Biochemist: What surface does the binder cover on this pentatricopeptide repeat-containing protein from flowering plants?

Target: MELQGFKPDRVAFIAVLTACRHGGLVREGMELFGQMKKSYGVDPEIDHYHCMVDLLARCGHHKEAEKMIAIMPFPPNALIWRSFLEGCRRHKTTEYQALGLTQLTNN

Starting binder: SLIRILLRVFDAFEDFAEEVERDDRGDDPSARRELREAREDYREQKRRVRRRLRRRDDDDDGGDEDDDFVIFLMIMRAIFQLHKAIQRYLRRAA

Here is the predicted structure of the unmutated complex.
């Protein structure tokens, strides 16, 4: 009965949140992040917050990304701010493209 | 549920790993072979998870936390192993 040799740790949660980021799975990432400490006893570290900020910002959830930065118990570093700003820039560009297409199809 | 969440992540990460192998033209054949092997292992673990989910669904078990916990660990472990392989593949030198 040695099937439970694996226990999720901080690195396992990095892997899962990274997967959420690449898949654009915002709701899933938020749920998994929220359960790290409460369900699995893993305290989120700065890398987990960075993954969440990157996921949220890439997917256009800028208010939630901003909140994540505000609540983290660490001083935000340049990597986190860069991920936030890059996501804002990318989303803004996508919105311009969508708006232009909408104007064209209305006529 | 948490299992349904992890199943979506399970699928999305396979798609990402496929993109990494397709798009990265590194000159390290051994690293590429390791990534391909890790992707094959990941697909096998996905098949194992799906078989276990079919057994769970056939049982009238609406509260068997042992089965749910095992499925959860299988998914987390598979994601963890593939993540490690991807990181090794993307690293330049150690």
């Amino acid at each position: 009965m040695e099937l439970q040799g694996f226990k999720p740790d901080r690195v396992a949660f990095i892997a899962v949140l990274t997967a959420c980021r690449h898949g654009g799975l915002v709701r899933e990432g938020m749920e998994l992040f929220g359960q790290m400490k409460k369900s699995y006893g893993v305290d989120p570290e700065i890398d987990h917050y960075h993954c969440m900020v990157d996921l949220l910002a890439r997917c256009g959830h800028h208010k939630e990304a901003e909140k994540m930065i505000a609540i983290m118990p660490f001083p935000p570093n340049a990597l986190i701010w860069r991920s936030f700003l890059e996501g804002c820039r990318r989303h803004k560009t996508t919105e311009y493209q969508a708006l232009g297409l909408t104007q064209l199809t209305n006529n | 549920s948490l299992i349904r969440i992890l199943l979506r992540v399970f699928d999305a990460f396979e798609d990402f790993a496929e993109e990494v192998e397709r798009d990265d033209r590194g000159d390290d054949p051994s690293a590429r072979r390791e990534l391909r092997e890790a992707r094959e292992d990941y697909r096998e673990q996905k098949r194992r998870v799906r078989r276990r989910l079919r057994r769970r669904d056939d049982d009238d078990d609406g509260g068997d936390e042992d089965d749910d916990f095992v499925i959860f660990l299988m998914i987390m472990r598979a994601i963890f192993q593939l993540h490690k392989a991807i990181q090794r593949y993307l690293r330049r030198a150690a």

Structural biologist: A largely hydrophobic patch of helices and loops, running from target F6 and P8 across A15, V16 and A19 to L32, with H22 and E28 adding polar groups. The 94-residue minibinder meets it with helices 1 and 3. Every structure and binding outcome here is computed, and none is measured.

Biochemist: What happens to affinity when F72M and R77M enter the binder's helix 3?

Structural biologist: Predicted affinity holds steady, so the start remains the running best. F72 lies against target P8 and Y40, whereas methionine only grazes Y40. M77 touches target F6 as arginine did, suggesting that this contact needs no charge.

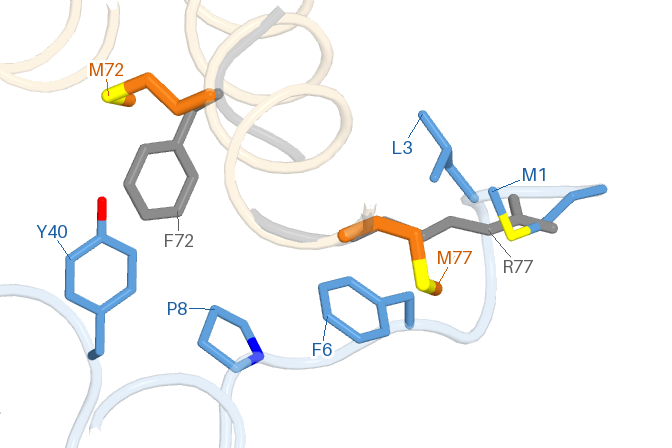
R77M and F72M near target F6, P8 and Y40, with old side chains gray, new ones orange and target residues blue. These views use one predicted model apiece and draw its polar contacts as dashes; the text goes by what most predictions agree on, which may be fewer bonds.

Biochemist: Would dropping V9A with M76L from the panel mean missing a better binder?

Structural biologist: No, predicted binding declines sharply, and no reliable complex emerges. V9 in helix 1 meets target A19, C20 and L25, while M76 in helix 3 spans target P8, A12, F13 and V16. Branched leucine may fit less well than flexible methionine, but the mutations aren't separated.

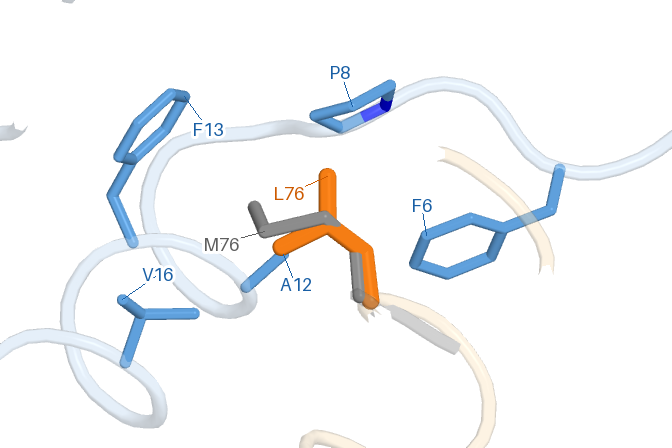
M76L laid onto the earlier design's pose, beside target P8, A12, F13 and V16.

Biochemist: What is the expected outcome of R8W with F13Y?

Structural biologist: Likely much impaired, with no dependable placement. In helix 1, R8 lies along target L25 and forms a salt bridge with target E28, which tryptophan cannot do. Binder F13 touches target A19, where an added hydroxyl might be unwelcome.

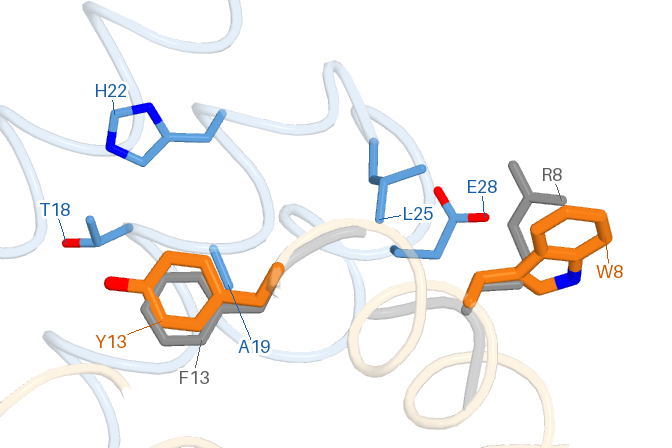
R8W and F13Y near target A19, L25 and E28.

Biochemist: How does affinity respond to L73Y with I79V?

Structural biologist: It is predicted to fall. In helix 3, tyrosine keeps leucine's contact with target F6 but trades P8 for L3. The smaller V79 still reaches target A15 and V16. Binder V9 loses its contacts too, so the pair may shift how the binder sits.

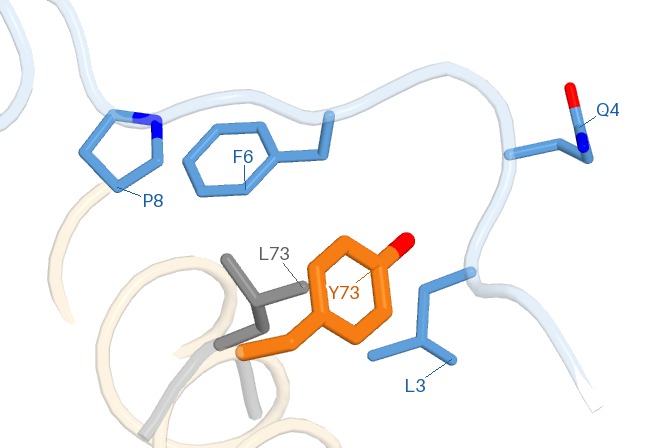
L73Y beside target L3, F6 and P8.

Biochemist: Would I miss an improvement by skipping F16Y with R77N?

Structural biologist: No, modelled binding weakens. Either ring at position 16, in helix 1, meets target H22. Short, polar N77 lets go of target F6, and binder F80 loses target F6 and A12. I infer that reach matters at 77, though it isn't changed alone.

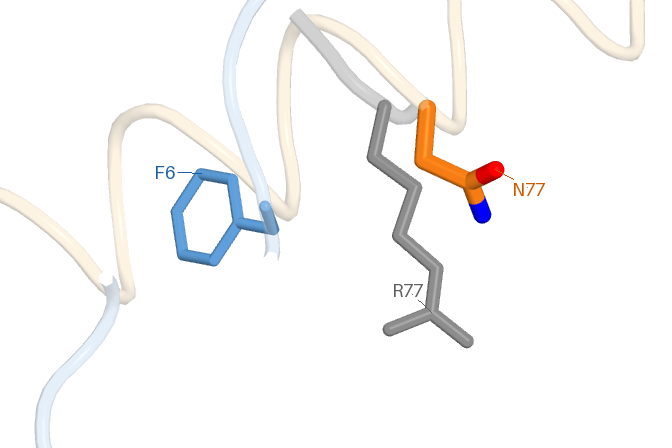
R77N beside target F6.

Biochemist: How should M76R with R77I compare with the running best?

Structural biologist: Likely far weaker, and the complex is uncertain. Arginine would put a charge where methionine nestles among target P8, A12, F13 and V16, a plausible penalty. Isoleucine also shortens the side chain that reached target F6.

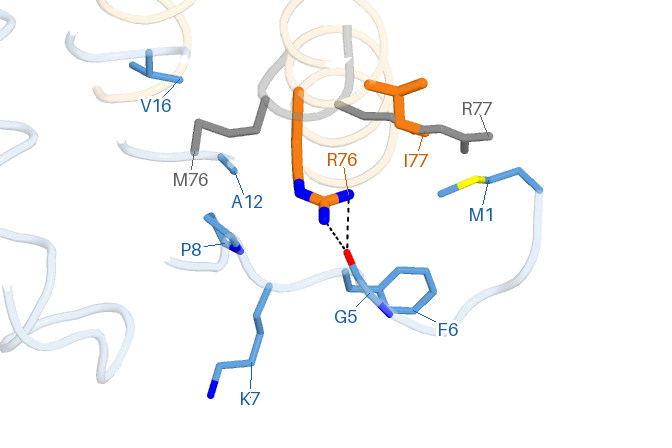
M76R and R77I near target F6, P8, A12 and V16.

Biochemist: What do F16Y and H83Y do to affinity?

Structural biologist: Predicted affinity rises greatly, making this the running best. In helix 3, H83 touched target A15 and T18; the larger tyrosine covers V11, I14 and A15, nonpolar surface that suits its ring. Y16 adds target T18 to H22, binder E19 gains a hydrogen bond to H22, and binder V9 shifts to target V16. F16Y also appeared in a weaker variant, which points toward H83Y, though the tyrosines may cooperate.

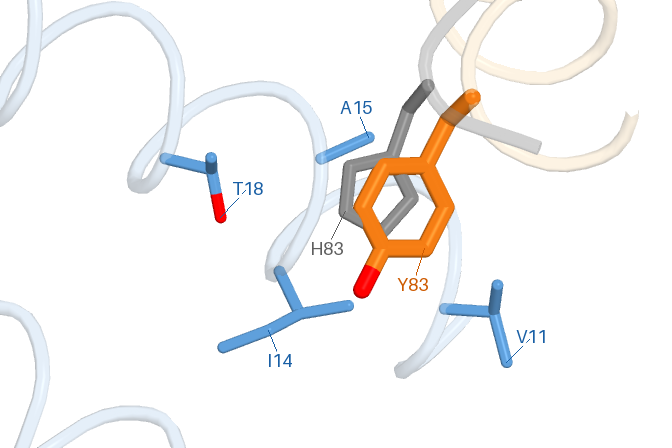
H83Y beside target V11, I14, A15 and T18.

Biochemist: Would leaving out I5F with F80I cost me a better binder?

Structural biologist: No, computed binding drops steeply, without a convincing pose. I5 in helix 1 fits against target E28, E31 and L32; F80 in helix 3 covers target F6, V11 and A12. A ring could crowd the first site, and losing one could underfill the second.

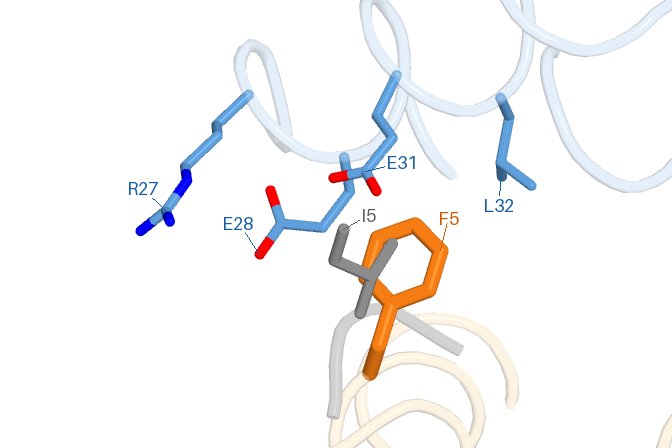
I5F beside target R27, E28, E31 and L32.

Biochemist: What do you expect from R8D with D15R?

Structural biologist: Likely much weaker binding. R8 sits near the positive target R27 but pairs with E28; aspartate replaces that salt bridge with probable repulsion. Nearby in helix 1, D15 brushed target H22, and arginine finds no lasting partner. Binder E19's hydrogen bond also disappears.

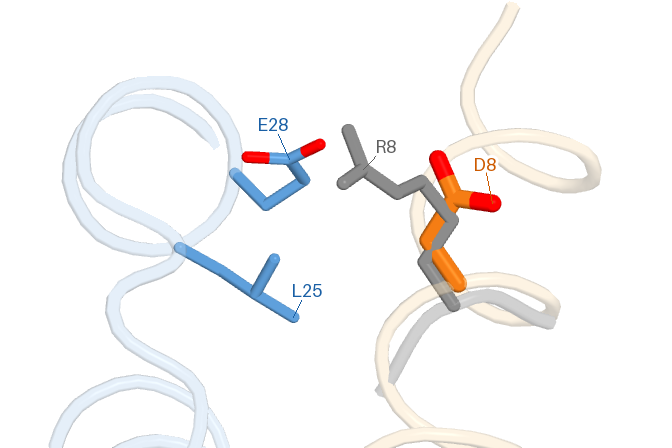
R8D beside target L25 and E28.

Biochemist: Where does affinity go with R77Y and I79Y?

Structural biologist: Far down in the prediction, which cannot settle the binder's position. R77 lies against target L3 and F6, and I79 against target A15 and V16. Rigid rings may be too bulky at either site.

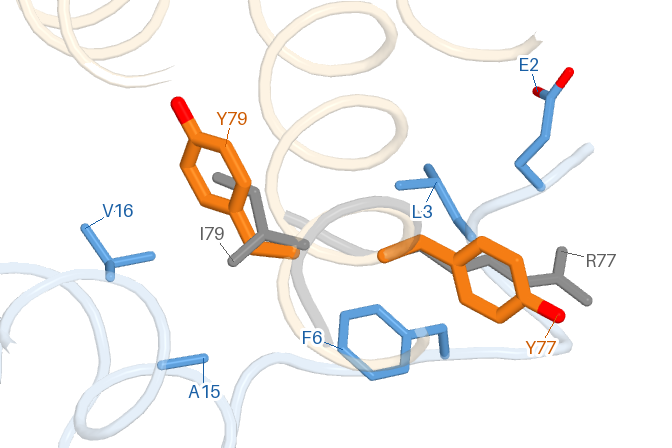
R77Y and I79Y near target L3, F6, A15 and V16.

Biochemist: If I set aside L2M with V9A, do I miss a better binder?

Structural biologist: Yes, it is predicted to bind better and becomes the running best, retaining both tyrosines. At the start of helix 1, L2 only skimmed target L32, Q35 and Y40, while methionine settles against L32. V9 rested against target V16; alanine lightly touches V16, A19, C20 and L25. Either mutation could ease the fit. Alanine's acceptance here casts suspicion on M76L in the earlier pair, although the background differs.

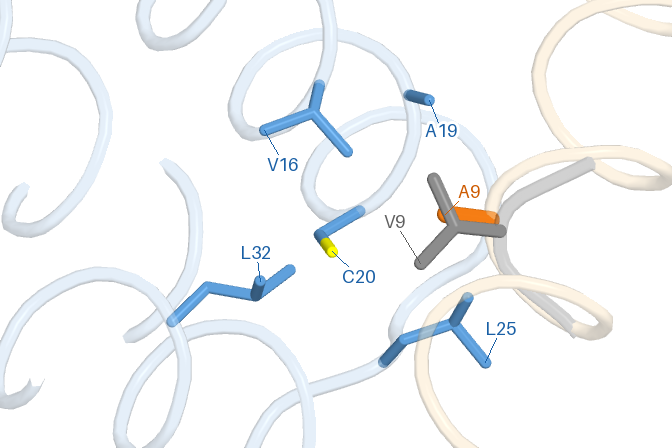
V9A beside target V16, A19, C20, L25 and L32.

Biochemist: What is the forecast for I5A with L73R?

Structural biologist: Likely impaired. Alanine keeps target E28 and L32 but loses E31. R73 exchanges leucine's nonpolar contacts with target L3 and P8 for hydrogen bonding to the backbone of Q4 and F6, which may not repay the lost packing.

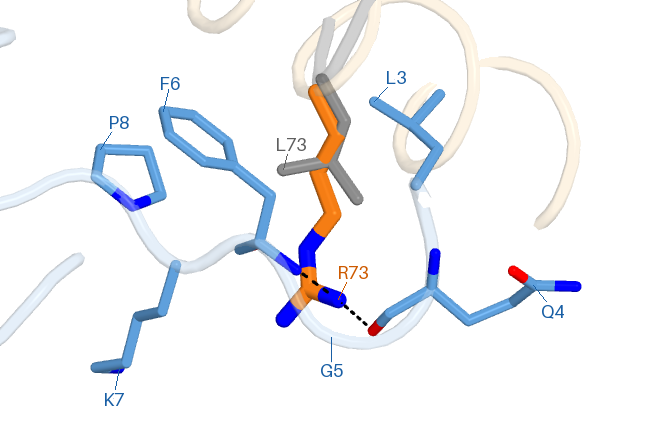
L73R beside target L3, Q4, F6 and P8.

Biochemist: What happens to affinity with E14L and L73R?

Structural biologist: Modelled affinity falls. R73 again bonds to the target backbone at Q4 and F6, and also leans against F6. Binder position 14, in helix 1, engages the target with neither side chain, so contacts can't reveal its part.

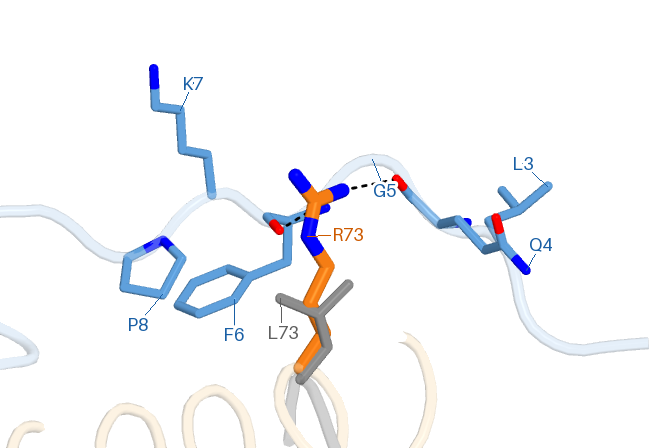
L73R beside target Q4, F6 and P8.

Biochemist: Would omitting D57E with L73R lose me an improvement?

Structural biologist: No, predicted binding is about the same, and the running best stays. Position 57, in helix 2, stays clear of the target either way. R73 bonds to the backbone of target Q4 and touches F6. Arginine thus seems tolerable, so its partners may explain the earlier declines.

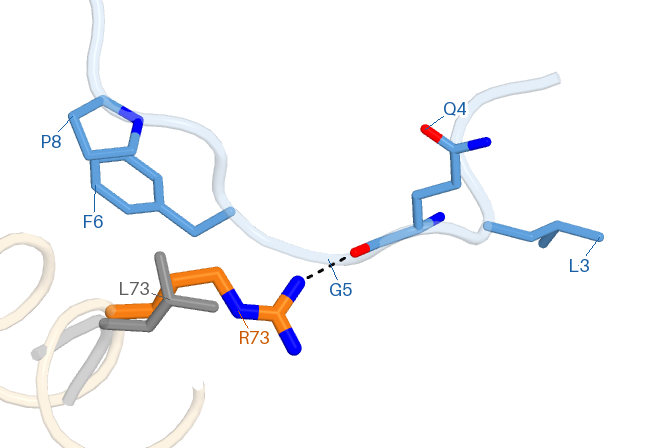
L73R near target L3, Q4 and F6.

Biochemist: How is I5A with D58R expected to fare?

Structural biologist: Likely worse. Alanine retains target E28 but loses E31 and L32, while position 58 in helix 2 has no stable contact before or after. Both I5A variants decline, suggesting that isoleucine's hydrophobic bulk matters.

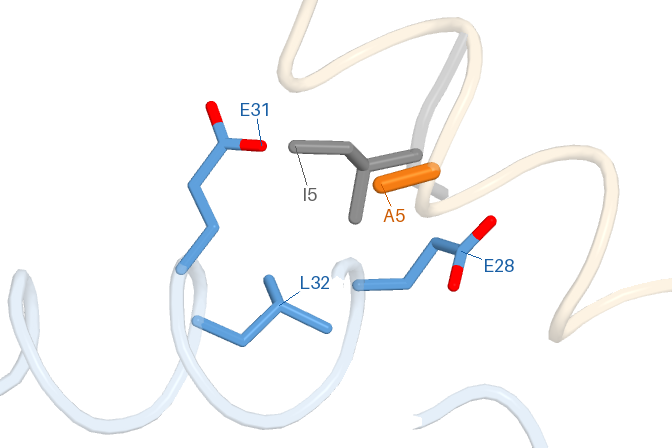
I5A beside target E28, E31 and L32.

Biochemist: Does affinity change with E44R and F72I?

Structural biologist: It holds about level in the prediction, so neither is kept. Position 44, in helix 2, remains off the interface. Like methionine earlier, I72 loses target P8 and only brushes Y40, so the ring appears dispensable.

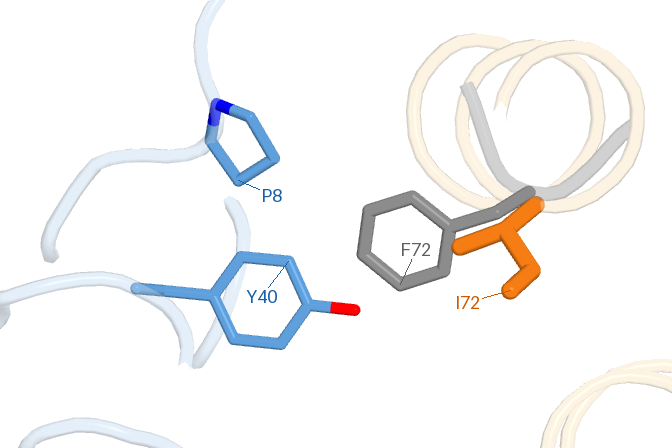
F72I beside target P8 and Y40.

Biochemist: Would passing over Y16L with R48Q mean missing a better binder?

Structural biologist: No, predicted binding declines. Leucine keeps target H22 but loses T18, and neither residue at 48, in helix 2, engages the target. Tyrosine's broader ring probably covers this spot better.

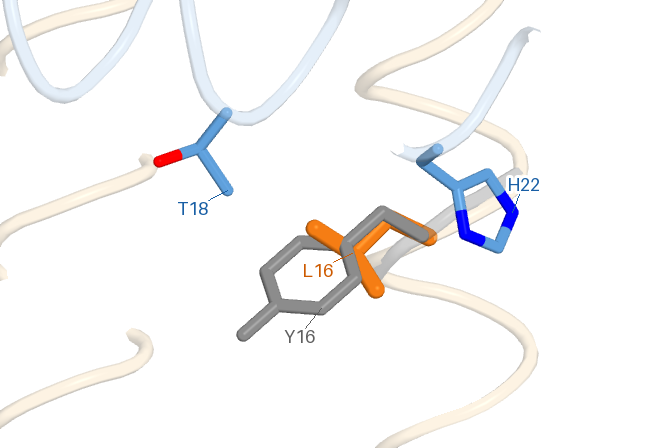
Y16L beside target T18 and H22.

Biochemist: Which design is best overall?

Structural biologist: The one carrying L2M, V9A, F16Y and H83Y, predicted to bind far better than the start, with a confidently modelled interface.

Final binder: SMIRILLRAFDAFEDYAEEVERDDRGDDPSARRELREAREDYREQKRRVRRRLRRRDDDDDGGDEDDDFVIFLMIMRAIFQLYKAIQRYLRRAA

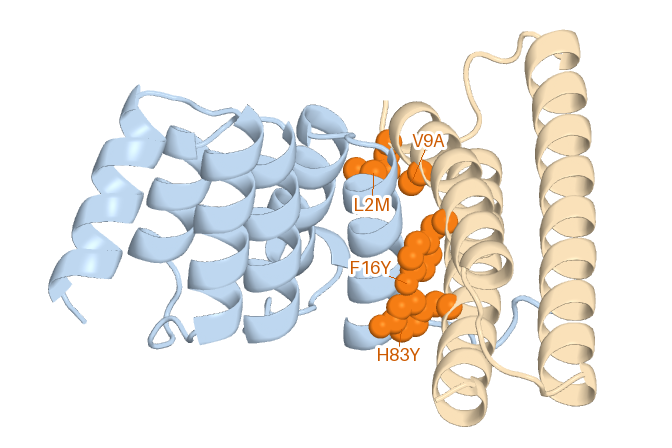
The whole final complex, with the target pale blue, the binder pale orange and side chains that differ from the start as orange spheres.

Biochemist: What does this target want from a binder?

Structural biologist: The predictions favor broad nonpolar coverage with a few polar anchors, though paired mutations leave individual credit uncertain. On helix 1, they favor M2 and I5 against target L32, a small residue at 9, F13 against target A19, and R8 paired with target E28. Binder Y16 and E19 share target H22.

On helix 3, they favor flexible M76 and aliphatic I79 around target V16, aromatic F80 and Y83 around target V11, and a long side chain at 77 reaching target F6. Positions 72 and 73 allow some variation.

They disfavor variants with an acid or tryptophan at 8, alanine or a ring at 5, leucine or arginine at 76, tyrosine at 79, or an aliphatic residue replacing the ring at 16 or 80.